The target was the HTH-type transcriptional regulator PrtR from Fundidesulfovibrio magnetotacticus.

Target sequence: MIPKVKARLSAGGGSLETGDEVVGLYAFRTEFVKRKGNSREMVLMDVSGDSMEPEIKSGDTLLIDQSQRKIIAGCIYAVGMDEEVVVKVLEKAPGKLILRSYNTLFPAIEIDMRGDLSDGVRIIGRVIWWCREAR

Starting minibinder sequence: DESFDEEFERAVARKIQRFLERSGYDDPEFQERFMRYYDENGKEALREAAERGMPIWDFLSILLAAYQRAQQ

Modelled complex:
Amino acid sequence: MIPKVKARLSAGGGSLETGDEVVGLYAFRTEFVKRKGNSREMVLMDVSGDSMEPEIKSGDTLLIDQSQRKIIAGCIYAVGMDEEVVVKVLEKAPGKLILRSYNTLFPAIEIDMRGDLSDGVRIIGRVIWWCREAR
Amino acid sequence: DESFDEEFERAVARKIQRFLERSGYDDPEFQERFMRYYDENGKEALREAAERGMPIWDFLSILLAAYQRAQQ
Repeated sequence: MIPKVKARLSAGGGSLETGDEVVGLYAFRTEFVKRKGNSREMVLMDVSGDSMEPEIKSGDTLLIDQSQRKIIAGCIYAVGMDEEVVVKVLEKAPGKLILRSYNTLFPAIEIDMRGDLSDGVRIIGRVIWWCREAR
Repeated sequence: DESFDEEFERAVARKIQRFLERSGYDDPEFQERFMRYYDENGKEALREAAERGMPIWDFLSILLAAYQRAQQ
């Protein structure tokens, strides 16, 4: 059973909040979750905003593995930015972290990773699956 | 309440400055010009973006791009 949470950071800011903010429990096939990562570190979260359209739409539900924080270029991550969570495609560049949106109306965000300028920016986990309920 | 509005706008100003610094725009004169652009053009747009659930960092990236286009 994988908890669904609101897009809020824990007090330490390194993970999504799971206490009173759990809004549901979801069953996945054991084979699937074992193949995709560490099921104990997985959470579901709803998407807010349209920066990842057309691939991921507002209201979609993401499966995030918080144990996968190493940046693999082209992969999608949940990223904590101060008190907010954003969903972006990550890429490393010399001295920079680049956050890209699938929606071309949203410019890439380039973050200077030298010194204290990256304070408040944290990789929460890798998005490994998502779904959309039919309307 | 004027005190609440002042605290809210100070919080936004801090986020804008942090956004600019994190993005490599550390020239104080550029920062001041962009802040003025936000004050004149961006407050209603921020409200609308927040109502749609847009993270503030996404909003600021769009606003900065709009500002830079206006300077051409």

All structures and effects were computed rather than measured, with each effect drawn from a comparison of predicted interfaces.

The first mutant changed binder Arg18 to Glu in helix 1. The arginine had formed salt bridges with target Asp82 and Asp119. The substitution was predicted to be neutral, so the starting design remained the current lead. Glu18 sat near the like charge of Asp82, but binder Lys15 gained a salt bridge to that aspartate, perhaps compensating.

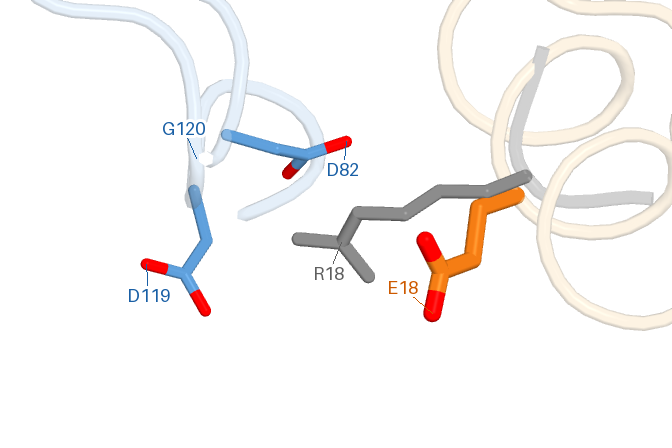
Arg18 to Glu, with the old side chain in gray, the new one in orange and target Asp82, Asp119 and Gly120 in blue. The close-ups each come from a single predicted structure, whose polar contacts are dashed; the text goes by what most predictions agree on, which may be fewer bonds.

Arg18 to Gly was next paired with Glu21 to Tyr, replacing the same arginine and a glutamate that grazed target Leu117. Affinity was expected to stay about the same, and neither was kept. Gly18 made no steady contact, while Tyr21 rested against Leu117. Either the salt bridges mattered little or the new packing offset their loss.

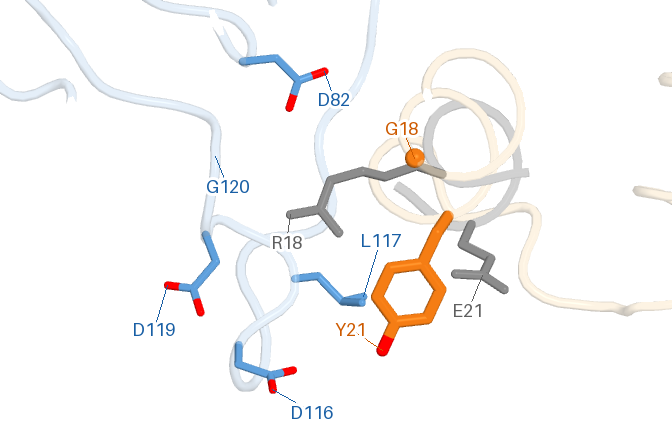
Arg18 to Gly and Glu21 to Tyr, with target Asp82, Leu117 and Asp119.

Ser23 to Ala altered a helix 1 residue that only brushed target Glu110. This was expected to enhance affinity greatly, and the mutant became the current lead. Ala23 lightly touched target Ile109 and Glu110, and binder Trp57 gained contact with target Leu99. Removing a hydroxyl beside a hydrophobic side chain may have helped, as may alanine's preference for helices, though the contacts hardly explained so large an effect.

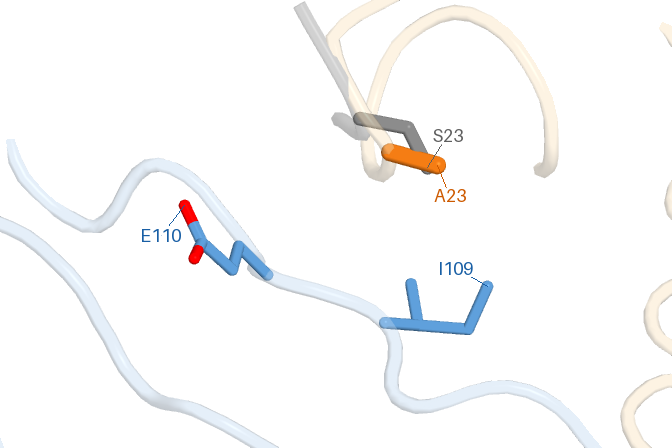
Ser23 to Ala, beside target Ile109 and Glu110.

Phe19 to Ala and Arg22 to Ile were made together in helix 1. Phe19 had no steady target contact, whereas Arg22 paired with target Asp82, hydrogen-bonded to the Asp119 backbone and lay against Val121. The pair was predicted to be strongly deleterious and was dropped. Ile22 reached only target Gly120, and binder Trp57 lost target Leu99 and Ile111. Losing the arginine's network, the phenylalanine's bulk or both could have been responsible.

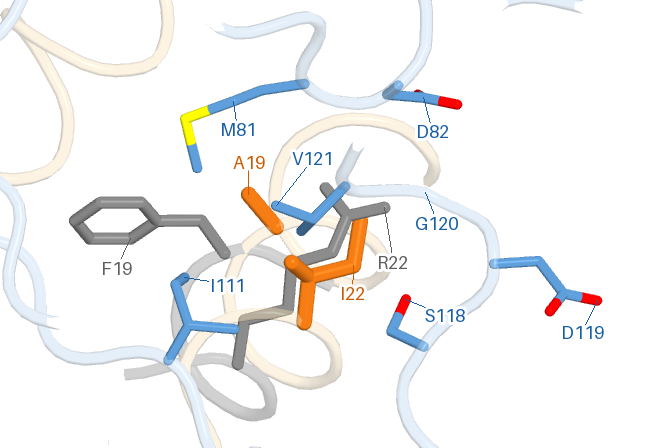
Arg22 to Ile and Phe19 to Ala, with target Asp82, Asp119, Gly120 and Val121.

Ala23 to Asn revisited the position beside target Ile109 and Glu110. A large predicted destabilization of the complex followed, and alanine stayed. The binder could not be placed reliably, so there were no contacts to interpret; the larger, polar amide may have fitted poorly.

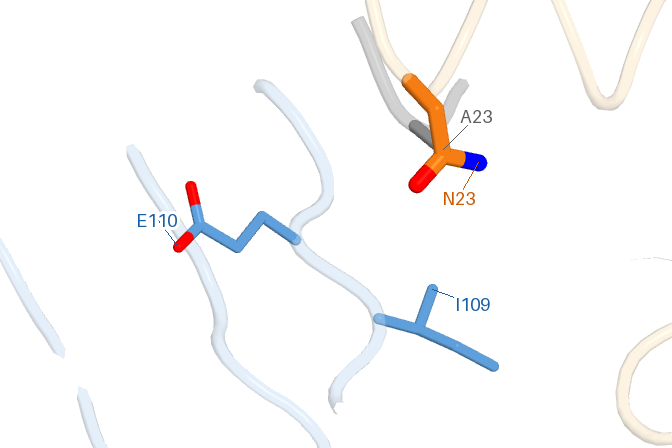
Ala23 to Asn, with target Ile109 and Glu110.

In helix 3, Ile56 to Phe was combined with Trp57 to Met. Ile56 had met target Glu84 through packing and a backbone hydrogen bond, and Trp57 had covered target Met81, Leu99, Ile109 and Ile111. The mutant was expected to reduce affinity and was set aside. Phe56 kept only the hydrogen bond. Met57 gained target Val86 and a backbone bond to Glu84 but lost Ile111, and its flexible chain may have filled this hydrophobic patch less well than a ring.

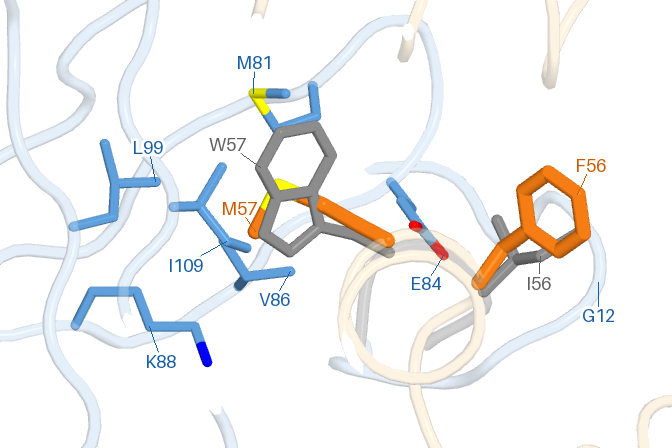
Trp57 to Met and Ile56 to Phe, with target Met81, Glu84, Val86, Leu99 and Ile109.

Ile56 to Phe was then combined with Trp57 to Phe, against the same glutamate and hydrophobic patch. This pair was predicted to be beneficial, and both entered the current lead. Phe57 contacted target Met81, Val86, Lys88, Leu99 and Ile109, and its backbone bonded to Glu84. Only position 57 differed from the preceding mutant, suggesting that a compact, rigid ring suited the patch.

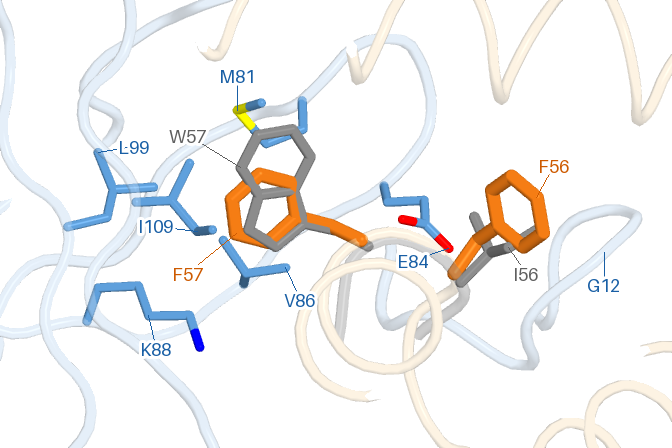
Trp57 to Phe and Ile56 to Phe, with target Met81, Glu84, Val86, Lys88, Leu99 and Ile109.

Glu21 to Arg came with Tyr37 to Phe. Glu21 had skimmed target Leu117, while Tyr37, in helix 2, had no steady contact. Predicted affinity scarcely moved, and the current lead stood. Arg21 leaned on Leu117 and Phe37 stayed off the interface, consistent with both being peripheral.

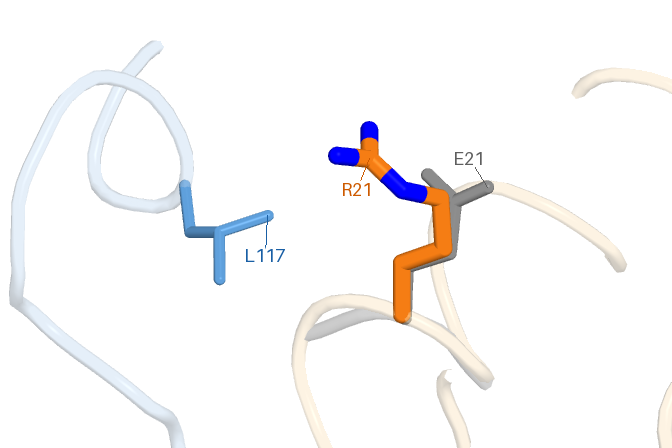
Glu21 to Arg, beside target Leu117.

Phe56 to Ile reverted a residue whose backbone bonded to target Glu84. The reversion was predicted to be neutral, so Phe56 stayed. Ile56 restored packing against Glu84, while binder Phe57 lost its backbone bond there. This pointed to Phe57 as the source of the earlier gain.

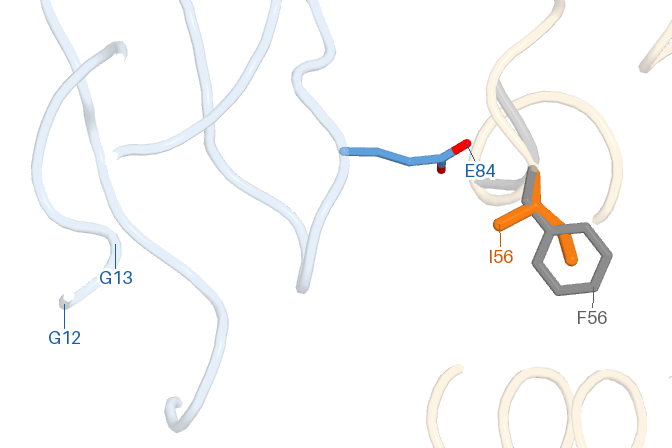
Phe56 to Ile, with target Gly12, Gly13 and Glu84.

The next mutant carried Phe19 to Tyr and Met54 to Gln. Phe19 had grazed target Ile109, and Met54, in the loop before helix 3, had lain against target Phe106. Affinity was expected to fall sharply, and both were discarded. The new residues packed against the same partners, but binder Phe57 lost target Val86 and Lys88. Each substitution put a polar group by a hydrophobic surface, so either could have been costly.

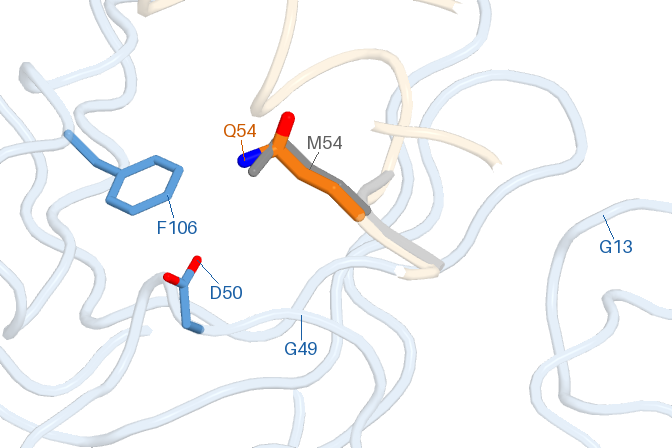
Met54 to Gln, with target Gly49, Asp50 and Phe106.

Arg22 to Glu, Ala50 to Asn and Phe56 to Thr were tried together. Arg22 had engaged target Asp82, Asp112, Asp119 and Val121, Phe56 had bonded to target Glu84, and Ala50 in helix 2 had no steady partner. The set was predicted to destabilize the complex and was not kept. Thr56 added a hydrogen bond to Glu84, and Asn50 stayed clear. Glu22 bonded to target Ser118 but lost Asp82 and Asp119, making charge reversal in this acidic region a plausible, unisolated cause.

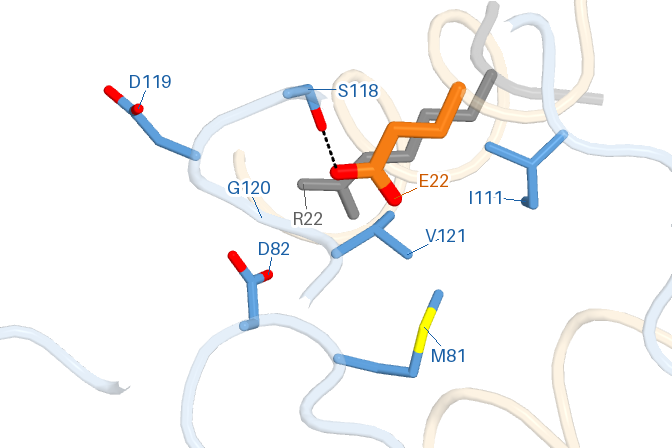
Arg22 to Glu, with target Asp82, Ser118, Asp119 and Val121.

Ala23 to His replaced the methyl group next to target Ile109 and Glu110 with a ring. It was predicted to be highly deleterious, and Ala23 was retained. His23 pressed against Ile109, which suggested that this site had little room to spare.

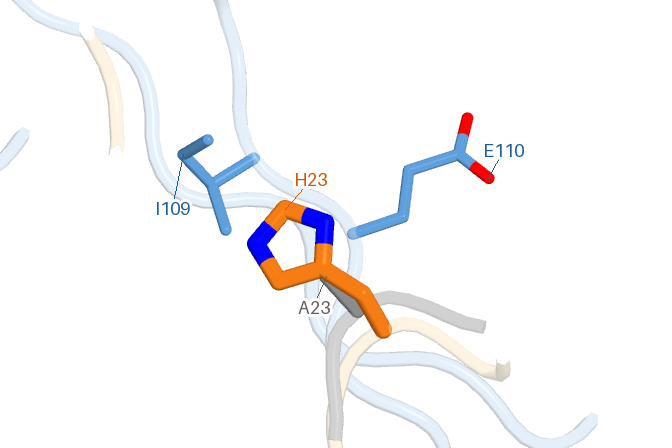
Ala23 to His, with target Ile109 and Glu110.

Asp58 to Glu lengthened a helix 3 residue that formed a salt bridge with target Lys88, hydrogen-bonded to Ser51 and touched Phe106. The change was expected to reduce affinity and was dropped. Glu58 kept those interactions but approached target Asp50, so the extra reach probably introduced repulsion.

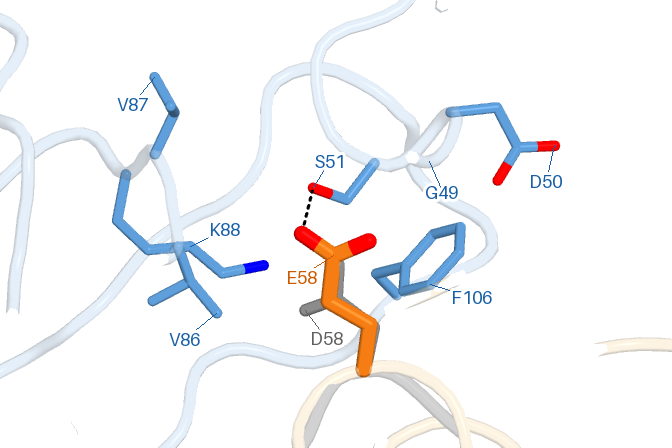
Asp58 to Glu, with target Asp50, Ser51, Lys88 and Phe106.

Ala23 to Asn, beside target Ile109, was paired with Phe56 to Arg, beside target Glu84. Together they were predicted to destabilize the complex severely, leaving the current lead unchanged. Asn23 packed against Ile109, and Arg56 gained a salt bridge with target Glu83. Given its earlier result alone, the asparagine was the likelier cause.

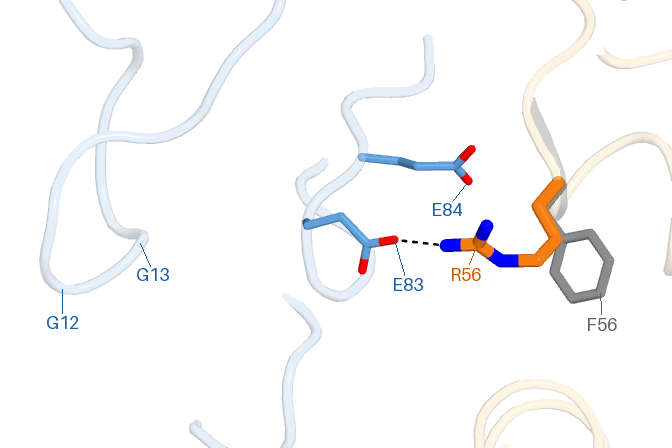
Phe56 to Arg, with target Glu83 and Glu84.

Pro55 to Asp changed a loop residue resting on target Val86. The predicted effect was deleterious, so proline stayed. Asp55 still touched Val86 but brought its negative charge close to target Glu84. Repulsion, perhaps with a loss of loop rigidity, was a likely reason.

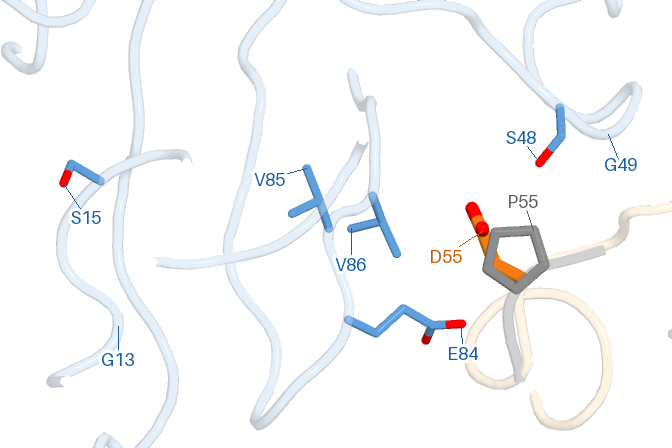
Pro55 to Asp, with target Glu84 and Val86.

Phe56 to Ile, by target Glu84, was joined by Ile62 to Lys, where helix 3 had contacted target Leu105 and Phe106. No appreciable change in affinity was expected, and the pair was not adopted. Ile56 again packed against Glu84. Lys62 lost Leu105 but kept Phe106, presumably through the hydrocarbon part of its side chain.

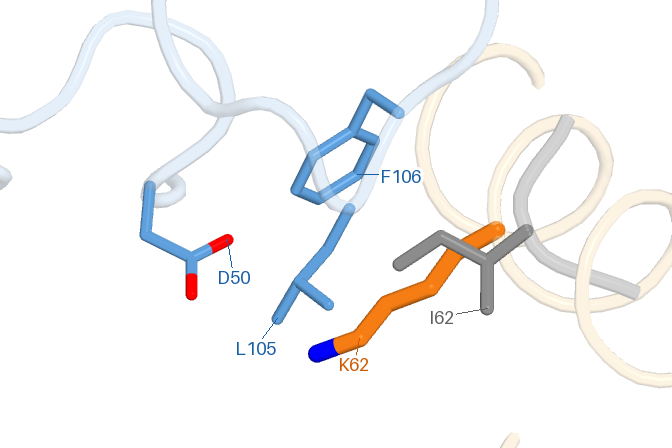
Ile62 to Lys, with target Asp50, Leu105 and Phe106.

Another mutant combined Glu21 to Arg, Ser61 to Ile and Ile62 to Lys. Ser61 in helix 3 had touched target Pro107 and Ile109, Glu21 had brushed target Leu117, and Ile62 had met target Leu105 and Phe106. The combination was predicted to stabilize the complex and became the current lead. Ile61 added Phe106 to the serine's partners, Lys62 kept Phe106, and Arg21 only grazed Leu117. Since the other substitutions had appeared in neutral mutants, fuller hydrophobic packing by Ile61 was a reasonable inference, though it was never tested alone.

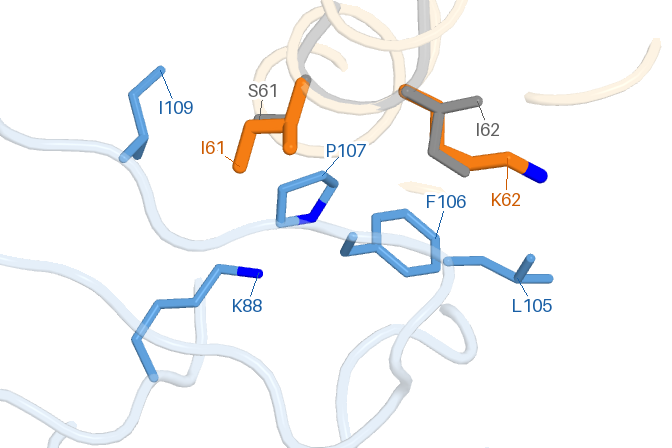
Ser61 to Ile and Ile62 to Lys, with target Leu105, Phe106, Pro107 and Ile109.

Ala11 to Lys in helix 1 accompanied Gln31 to Met and Tyr37 to Phe in helix 2, all at sites without steady target contact. They were predicted to be neutral and were left out. The new side chains also stayed off the target, which probably explained the result.

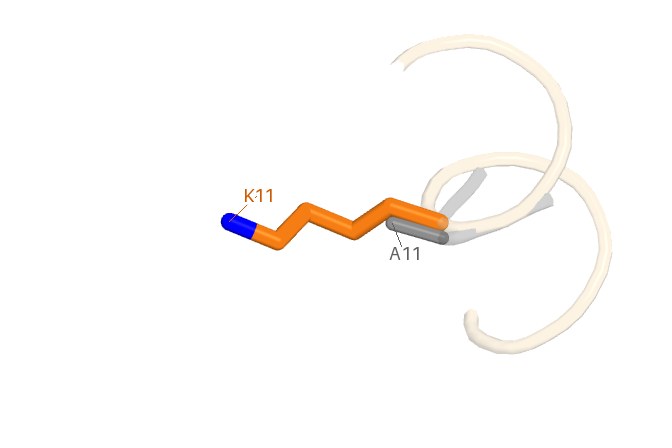
Ala11 to Lys, with no target residue near enough to be drawn.

Ala11 to Lys, away from the interface, was also paired with Phe56 to Ile, at the backbone bond to target Glu84. Expected affinity was essentially unchanged, and the current lead was kept. Lys11 found no partner, and Ile56 preserved the bond while packing against Glu84, again suggesting that either hydrophobic residue served there.

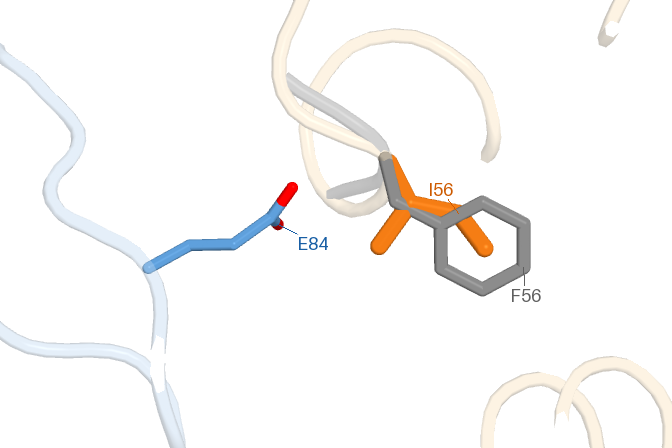
Phe56 to Ile, beside target Glu84.

The best design carried Glu21 to Arg, Ser23 to Ala, Ile56 to Phe, Trp57 to Phe, Ser61 to Ile and Ile62 to Lys. Its interface was modelled with confidence, and it was predicted to bind far better than the starting design.

Final sequence: DESFDEEFERAVARKIQRFLRRAGYDDPEFQERFMRYYDENGKEALREAAERGMPFFDFLIKLLAAYQRAQQ

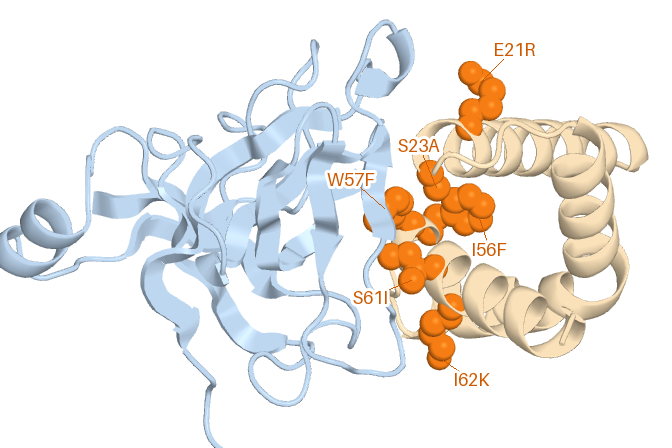
The final complex, with the target in pale blue, the binder in pale orange and side chains that differ from the start as orange spheres.

Overall, the predictions favored well-fitted nonpolar side chains on the target's hydrophobic surface of Met81, Val86, Leu99, Phe106, Pro107, Ile109 and Ile111. On the binder, that meant a small alanine at 23 and a compact aromatic ring at 57, probably with isoleucine at 61. They also favored keeping Pro55 and, on evidence from a combined mutant, Phe19 and Met54. Around this patch, they favored the short Asp58 against target Lys88 and, less certainly, Arg22 against target Asp82. Binder positions 18, 21 and 62 appeared tolerant, and 56 accepted isoleucine or phenylalanine. The changes to avoid, by these predictions, were larger or polar residues at 23, methionine at 57, added polarity at 19 and 54 together, and acidic side chains reaching toward target Glu84 from 55 or target Asp50 from 58.